# Side-chain swaps in a nanobody against a thioredoxin-like protein

The surface covered by this nanobody lay on a thioredoxin-like fold domain-containing protein from Deferribacterales. It comprised two helical stretches, a short loop and the last residue of the sequence shown, mixing charged and aromatic side chains. Every structure and outcome here was computed with a structure prediction model, and nothing was measured at the bench.

Target sequence: MVHIEVFYNGNVDRETPDIVENIKYKFGKNVNVKLYDTNETAIPEKYGIINPPVVVIDGKKVIKLSGKDSLEEIVTKAIF

Starting nanobody: EVQLVESGGGVVQPGRSLRLSCAASGFTLSNHWMHWVRQAPGKGLEWIGNIDTDGSILYNPSLKSLVTISRDDSTNTLYLQMNSLRAEDTAIYYCARLDYKDGKGVTIYWGKGTLVTVSS

A model of the two together, with the target as the first chain:
């Protein structure tokens, strides 16, 4: 199972929640996805200074999201 | 029974092209989420790309310039075209069918694999 944290800015980003729902739909129980609005939850300092939206894989790999295909690519690579 | 049989592997020189085939039986390819995956000697699996039921294709960005995925529905066959092959492209290449359900997880049906050796 791959553990994923997604941080997005809920004031300006209306796409990331839908992208996460599609990932949950496609991958089901093979992925655990937690979605955080940065206006409510700060990105932990251990992940560095990076602008949302960002993905953290298994608490270690931090990747900037650049659209819906970016998250599917990241998750698919992590499952294999 | 679901079966996936890859073919087209072999020994090729660097810089050459190669097309791999994945013949599917027991199901209709275009109704399923199909992937290409490779495993280099002593390495883990590396995802190459996929084609979804609507025909949309997504590639691993590190390989995008080197590969093309296509599907022939009349022969129920998935293809991987590889160009400008390098020694690091030496691997066993697998096609895979991924079945997904809302909240129920992914089931993976693997092909047998086909070996590609890129050697001068």
């Amino acid at each position: 199972m791959v553990h994923i944290e997604v941080f997005y800015n809920g004031n300006v980003d209306r796409e990331t929640p839908d992208i996460v729902e599609n990932i949950k739909y496609k991958f089901g129980k093979n992925v655990n996805v937690k979605l955080y609005d940065t206006n409510e939850t700060a990105i932990p300092e251990k992940y560095g200074i990076i602008n949302p939206p960002v993905v953290v894989i298994d608490g270690k790999k931090v990747i900037k999201l650049s659209g819906k295909d970016s998250l599917e690519e990241i998750v698919t690579k992590a499952i294999f | 029974e679901v079966q996936l049989v890859e073919s087209g592997g072999g020994v090729v020189q660097p810089g050459r092209s190669l097309r791999l085939s994945c013949a599917a039986s027991g199901f209709t390819l275009s109704n399923h989420w199909m992937h290409w995956v490779r495993q280099a000697p002593g390495k883990g699996l590396e995802w190459i790309g996929n084609i979804d039921t609507d025909g949309s294709i997504l590639y691993n960005p590190s390989l995008k310039s080197l590969v093309t995925i296509s599907r022939d529905d009349s022969t129920n066959t998935l293809y991987l075209q590889m160009n400008s092959l390098r020694a690091e492209d030496t691997a066993i290449y697998y096609c895979a069918r991924l079945d997904y359900k809302d909240g129920k997880g992914v089931t993976i049906y693997w092909g047998k694999g086909t070996l590609v050796t890129v050697s001068s």

Numbering runs sequentially along each chain rather than following an antibody scheme. Target residues are labelled as such, and all others are the binder's.

At the start, H35, V37, L45, W47, L98 and W110 surrounded target F80. W47, L58, N60 and P61 covered the helical stretch from target D69 to K77. W33, Y100 and V106 met the region from target Y25 to N30, and D52 formed a salt bridge with target K26. Each design was made from the best design so far and compared with it.

## D52E, G105Y and I108L

The first design combined D52E in CDR2 with G105Y and I108L in CDR3, and was expected to reduce affinity. D52 had paired with target K26, G105 had skimmed target F27 through N30, and I108 had grazed target F80. The variant could not be placed reliably, so crowding of the loop by the tyrosine is only a guess. The starting design stayed.

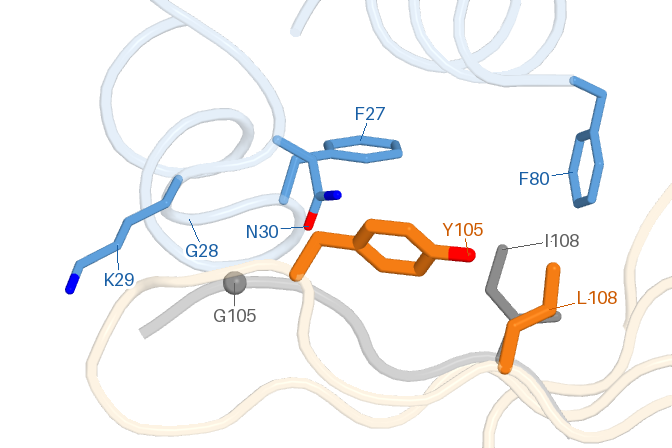
G105Y and I108L are overlaid on the earlier pose, with old side chains gray, new ones orange, and target F27 through N30 and F80 blue. Dashes in these pictures mark polar contacts in a single prediction; the text goes by what most predictions agree on, which may be fewer bonds.

## V106I

For V106I in CDR3, the predicted effect was positive. Like valine, isoleucine rested against target F27 and N30 and made a backbone hydrogen bond to the latter. D102 and G103 gained hydrogen bonds to target Y25, suggesting that the loop had settled differently. Meanwhile, P61 left target E73, and D52 approached the like charge of target E72. This became the best design so far.

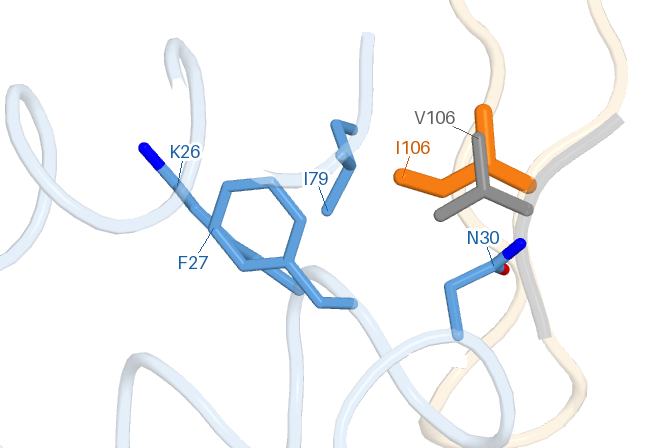
V106I is shown with target K26, F27, N30 and I79.

## W33E, Y100F and K104E

With W33E, Y100F and K104E, the design was superior by the score, and all three were kept. In CDR1, W33 had leaned on target F27, whereas E33 formed a salt bridge with target K26 despite lying near target E72. D52 lost both its bridge and its like-charge encounter.

In CDR3, the ring at position 100 shifted from target Y25 and K26 to target K26 and F27. Position 104 went from a light touch to a backbone hydrogen bond with target K29. The new salt bridge plausibly helped, but no swap was isolated.

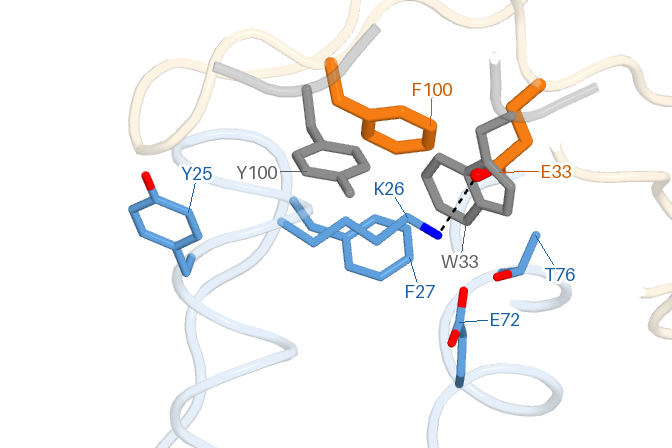
W33E and Y100F appear beside target Y25, K26, F27, E72 and T76.

## H35G, I57N, D102P and I106V

Together, H35G, I57N, D102P and the reversion I106V were expected to enhance affinity greatly, and all were carried forward. G35 gave up histidine's faint contact with target T76 and F80, and position 57 had no stable contact either way. P102 stayed against target Y25 without aspartate's hydrogen bond. V106 kept the backbone bond to target N30 but shed isoleucine's packing against target F27, N30 and I79.

Elsewhere, target E73 gained a backbone hydrogen bond from Y59 and a salt bridge from framework K64. L45 and L98 came off target F80, and G103 lost its bond to target Y25. The binder may have reseated itself, though the swap responsible is unknown.

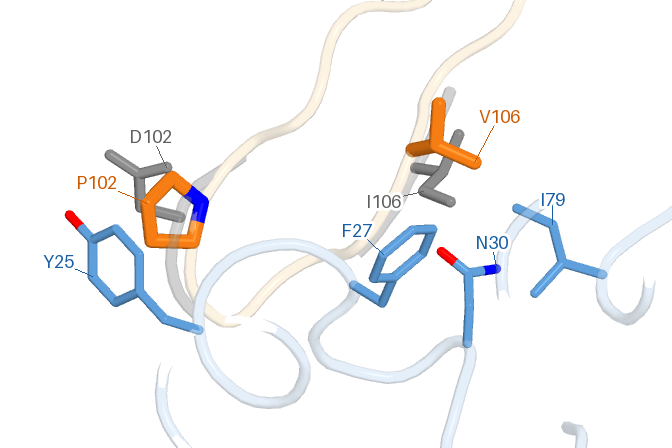
I106V and D102P are drawn with target Y25, F27, N30 and I79.

## D52K

The charge reversal D52K in CDR2 had a positive predicted effect. D52 no longer had a stable partner, while lysine formed a salt bridge with target E72, although it also lay near target K26. L58 regained target D69, and L98 regained target F80. E33 and K52 now offered an acid and a base to the target's own base and acid, which probably offset the repulsions. This became the best design so far.

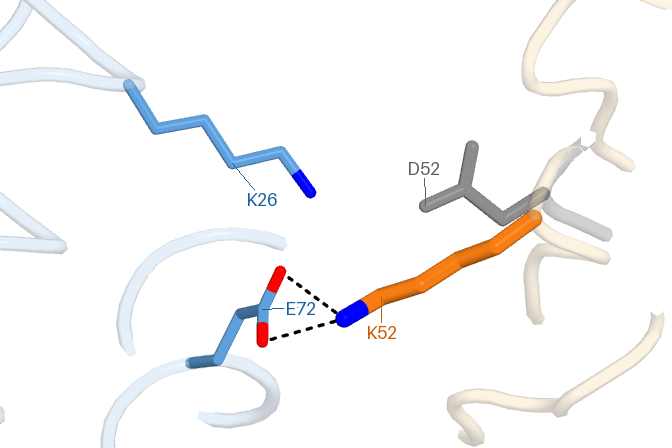
D52K is shown alongside target K26 and E72.

## L58K, Y59K, L98H and V106Q

The design carrying L58K, Y59K, L98H and V106Q was far inferior by the score and yielded no dependable complex. L58 had lain across target D69, E72 and E73, and L98 against target F80. Y59 and V106 had made backbone bonds to target E73 and N30. Lysines might seem suited to that acidic helix, but losing two packing leucines may have cost more than the charges offered.

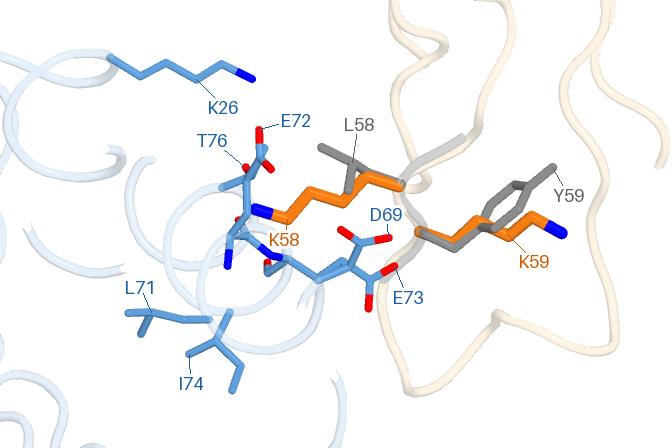
L58K and Y59K are overlaid on the earlier pose near target D69, E72, E73 and T76.

## Y59E

On its own, Y59E in CDR2 was expected to reduce affinity. The backbone bond to target E73 survived, and S62 even gained a hydrogen bond to target K77, so the contacts did not explain the decline. Another negative charge near an acidic helix is a possible cause.

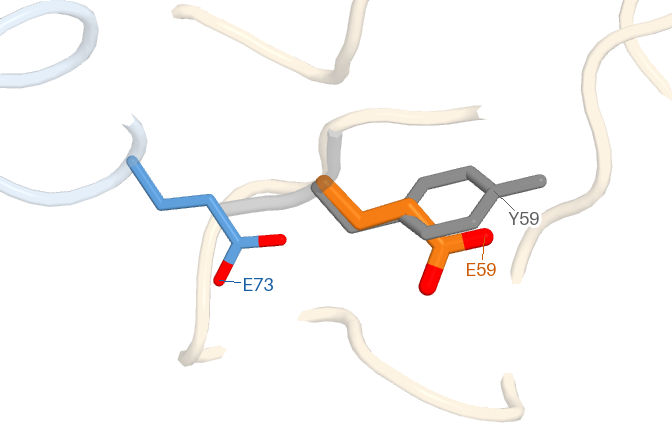
Y59E appears with target E73.

## Y59R, L98D and E104K

Combining Y59R, L98D and E104K had a strongly negative predicted effect. Y59 had bonded through its backbone to target E73, L98 had touched target F80, and E104 had only brushed target G28 and K29. No trustworthy arrangement emerged for the variant. L98D is a reasonable suspect, since burying a carboxylate against a phenyl ring is costly, but it was not tested alone.

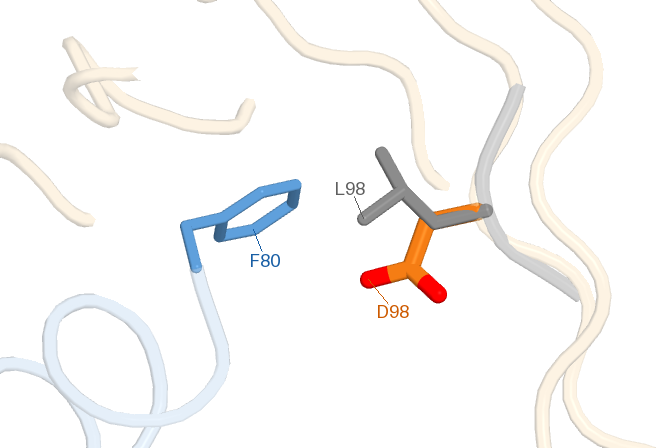
L98D is superimposed on the earlier pose beside target F80.

## E104Q

Removing a CDR3 charge with E104Q left predicted affinity about the same. Glutamine grazed target G28 and K29 just as glutamate had, suggesting that the negative charge mattered little. E104 was retained.

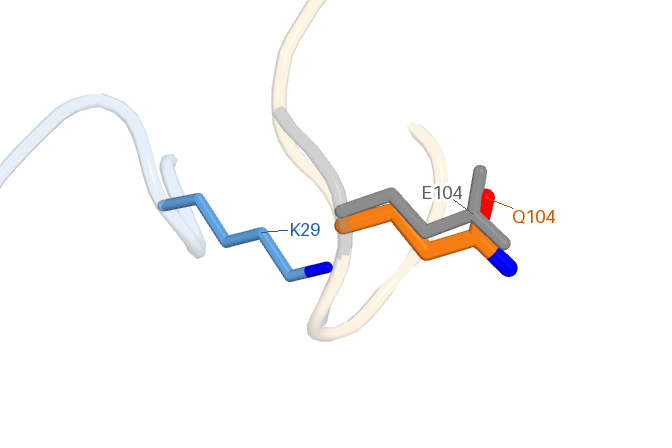
E104Q is shown next to target K29.

## P102R

The P102R design was roughly level by the score with the best design so far. Arginine rested on target Y25 as proline had, so this CDR3 contact apparently did not require proline's rigid ring. The swap was not adopted.

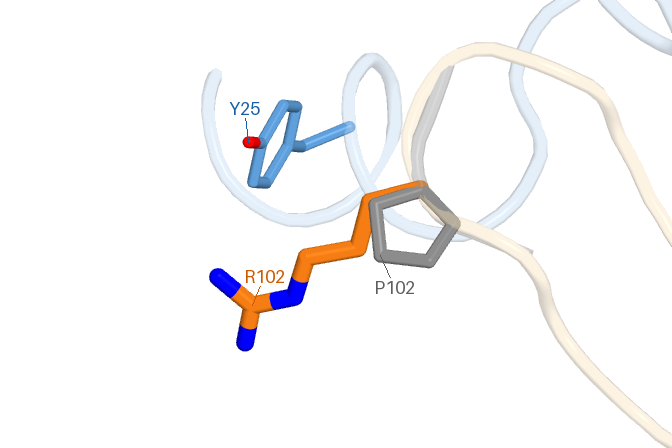
P102R is drawn with target Y25.

## E33Y

In CDR1, E33Y was expected to reduce affinity sharply. The salt bridge to target K26 became a hydrogen bond, and relief from the like charge of target E72 did not compensate. This single swap implied that glutamate suited the site, through its charge, its smaller bulk or both.

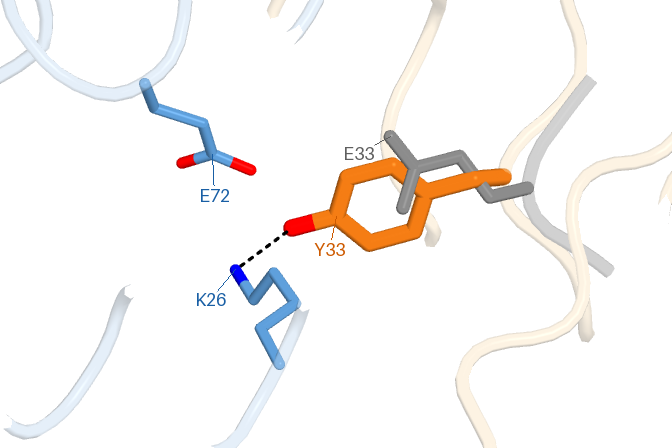
E33Y appears with target K26 and E72.

## N31S, K101P, V106P and T107V

For N31S, K101P, V106P and T107V, the predicted effect was strongly negative, and the binding geometry was uncertain. Of the original residues, only V106 had a stable contact, its backbone bond to target N30. Proline lacks an amide hydrogen and restricts the backbone, so the new prolines may have disrupted that bond or the shape of CDR3.

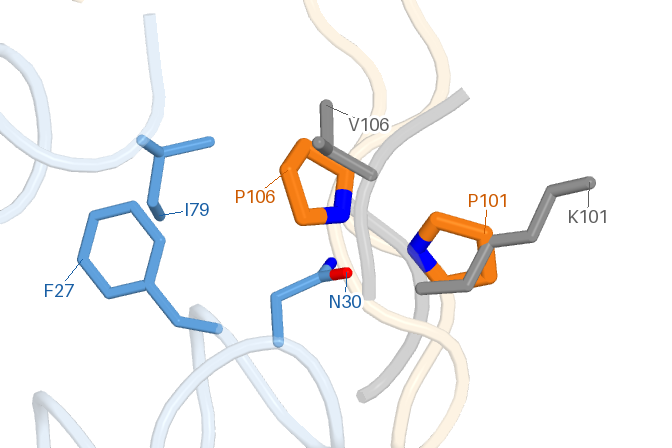
V106P and K101P are shown with target F27, N30 and I79.

## E33D, L58E, G105Y and V106Y

The swaps E33D, L58E, G105Y and V106Y gave a design far inferior by the score, with no reliable placement. They shortened the partner of target K26, replaced the leucine on the acidic helix with an acid, and put two large rings near target N30. Any of these could have hurt. G105Y had now featured in two unsuccessful designs, though never alone.

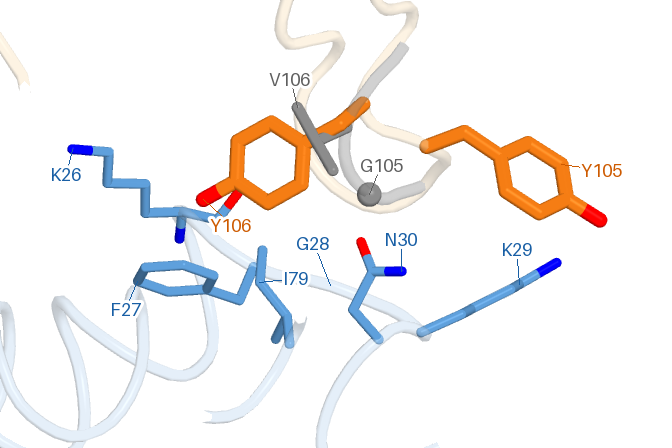
G105Y and V106Y are overlaid on the earlier pose with target K26 through N30 and I79.

## E33S, Y59N, E104A and V106I

A design with E33S, Y59N, E104A and V106I was expected to reduce affinity greatly. Its contacts could not be assigned with confidence. Y59 and V106 had made backbone bonds to target E73 and N30, E104 had been peripheral, and isoleucine at 106 had helped earlier. That leaves serine's inability to form a salt bridge with target K26 as the likeliest explanation.

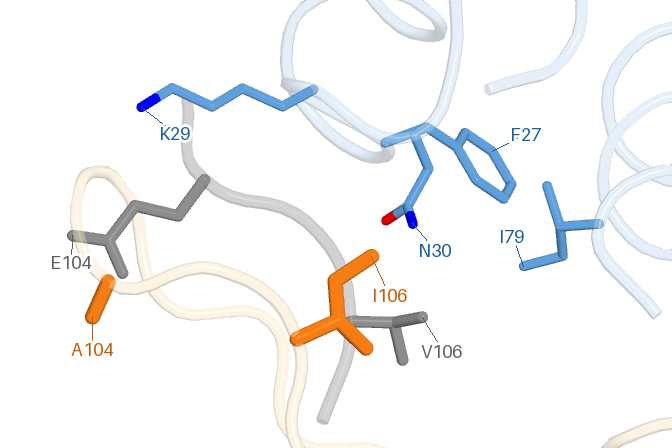
V106I and E104A are superimposed on the earlier pose near target F27, K29, N30 and I79.

## L29I, E33D and T107I

The predicted effect of L29I, E33D and T107I was strongly negative. D33 still bridged to target K26 and sat near target E72, while binder positions 29 and 107 had no lasting contact before or after. The contacts therefore left the drop unexplained. The shorter acid may have paired less comfortably, or the isoleucines may have altered the loops.

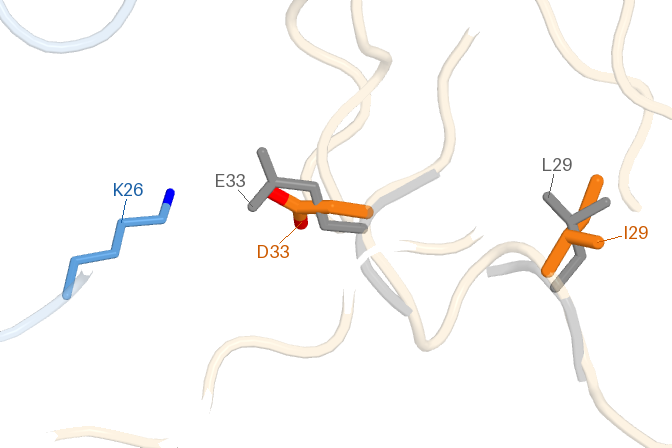
E33D and L29I are drawn with target K26.

## G35H, K101F and T107P

With G35H, K101F and T107P, the design was far inferior by the score. The restored histidine only brushed target T76, and positions 101 and 107 remained without stable contacts. V106 regained packing against target F27 and N30, while Y59 lost its bond to target E73. This partly reversed the changes that had accompanied H35G, hinting that glycine allowed better seating, although the CDR3 swaps could also have been responsible.

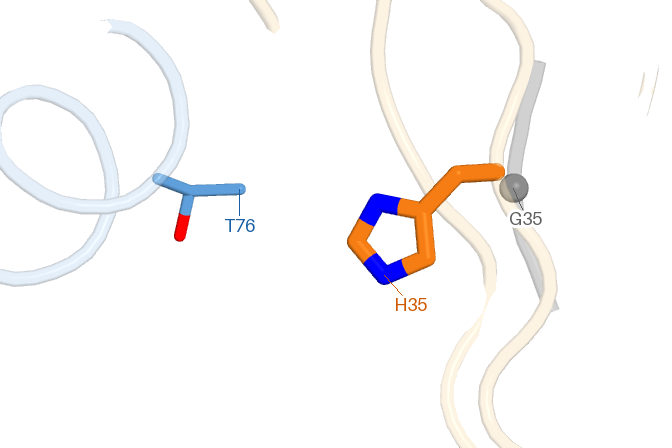
G35H is shown beside target T76.

## G103E

The CDR3 swap G103E was expected to leave affinity essentially unchanged. Glycine had lightly touched target Y25, G28 and K29, whereas glutamate made a main-chain hydrogen bond with target Y25. The added bond brought no evident benefit, and G103 stayed.

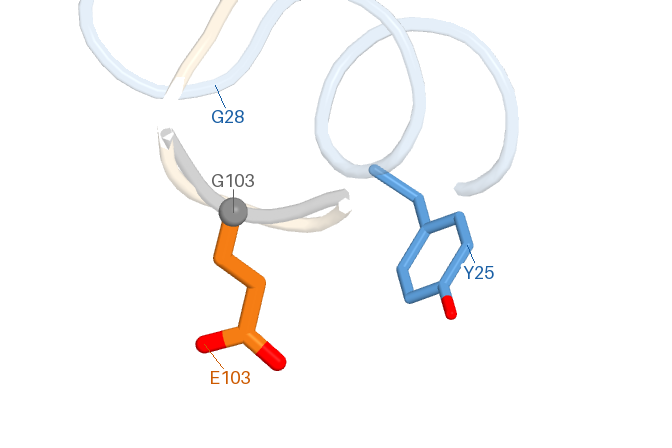
G103E appears with target Y25 and G28.

## K52I, Y59N, F100W and G103A

Taken together, K52I, Y59N, F100W and G103A had a negative predicted effect. I52 lost the salt bridge to target E72, and L58 slipped off target D69. N59 kept the backbone bond to target E73, W100 reached target I79 as well as target K26 and F27, and A103 made a backbone bond to target K29. P61, S62 and K64 gained contacts with target D69, K77 and K68, respectively. The lost charge pair may have outweighed all these additions.

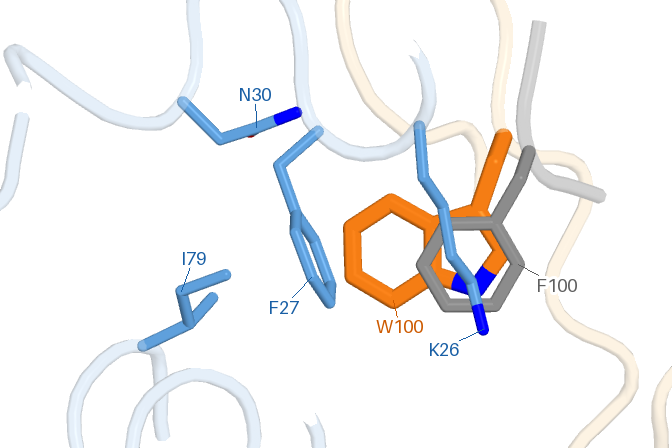
F100W is drawn with target K26, F27, N30 and I79.

## P102F

For P102F, the predicted effect was neutral. Phenylalanine kept the packing against target Y25 and extended it to target K26. As with arginine, the position appeared tolerant of a very different side chain, and proline was retained.

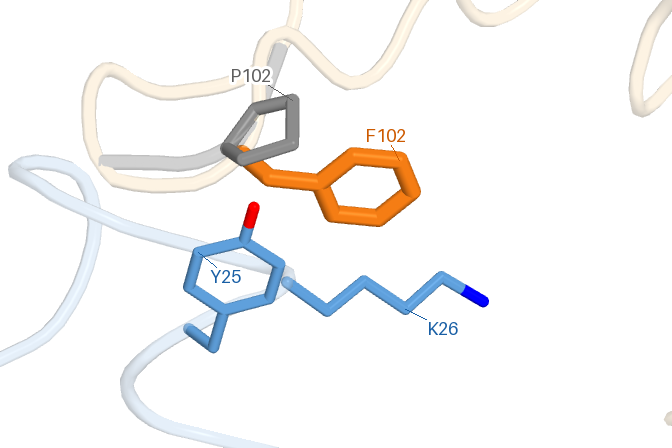
P102F is shown with target Y25 and K26.

## The resulting nanobody

The overall best was the design reached with D52K. It carried W33E, H35G, D52K, I57N, Y100F, D102P and K104E, with position 106 back at valine. It was far superior to the start by the score, and its interface was confidently predicted.

Final sequence: EVQLVESGGGVVQPGRSLRLSCAASGFTLSNHEMGWVRQAPGKGLEWIGNIKTDGSNLYNPSLKSLVTISRDDSTNTLYLQMNSLRAEDTAIYYCARLDFKPGEGVTIYWGKGTLVTVSS

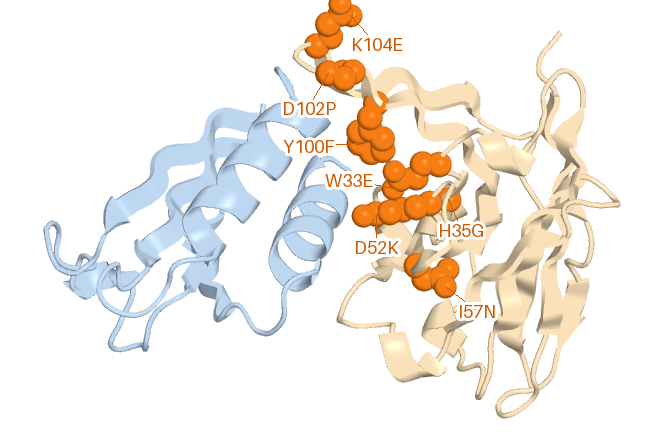
The whole final complex shows the target in pale blue, the binder in pale orange, and side chains that differ from the start as orange spheres.

## What this target wants from a binder

The predictions favored complementary charges: E33 for target K26, K52 for target E72, and K64 near target E73. Single swaps supported the first two, while K64 was never varied.

They also favored keeping hydrophobic side chains around target F80 (V37, W47, L98, I108 and W110), leucine at 58 along the acidic helix, and phenylalanine at 100 against target K26 and F27. Backbone bonds from Y59 to target E73 and from V106 to target N30 rounded out the modelled interface. Glycine at 35 and 105 looked preferable, though only in combined swaps. Positions 102 to 104 tolerated every single swap tried.

The predictions argued directly against tyrosine at 33 and glutamate at 59. Less directly, they disfavored shorter side chains at 33, charged or polar replacements for L58 and L98, large rings at 105 and 106, and prolines at 101, 106 or 107.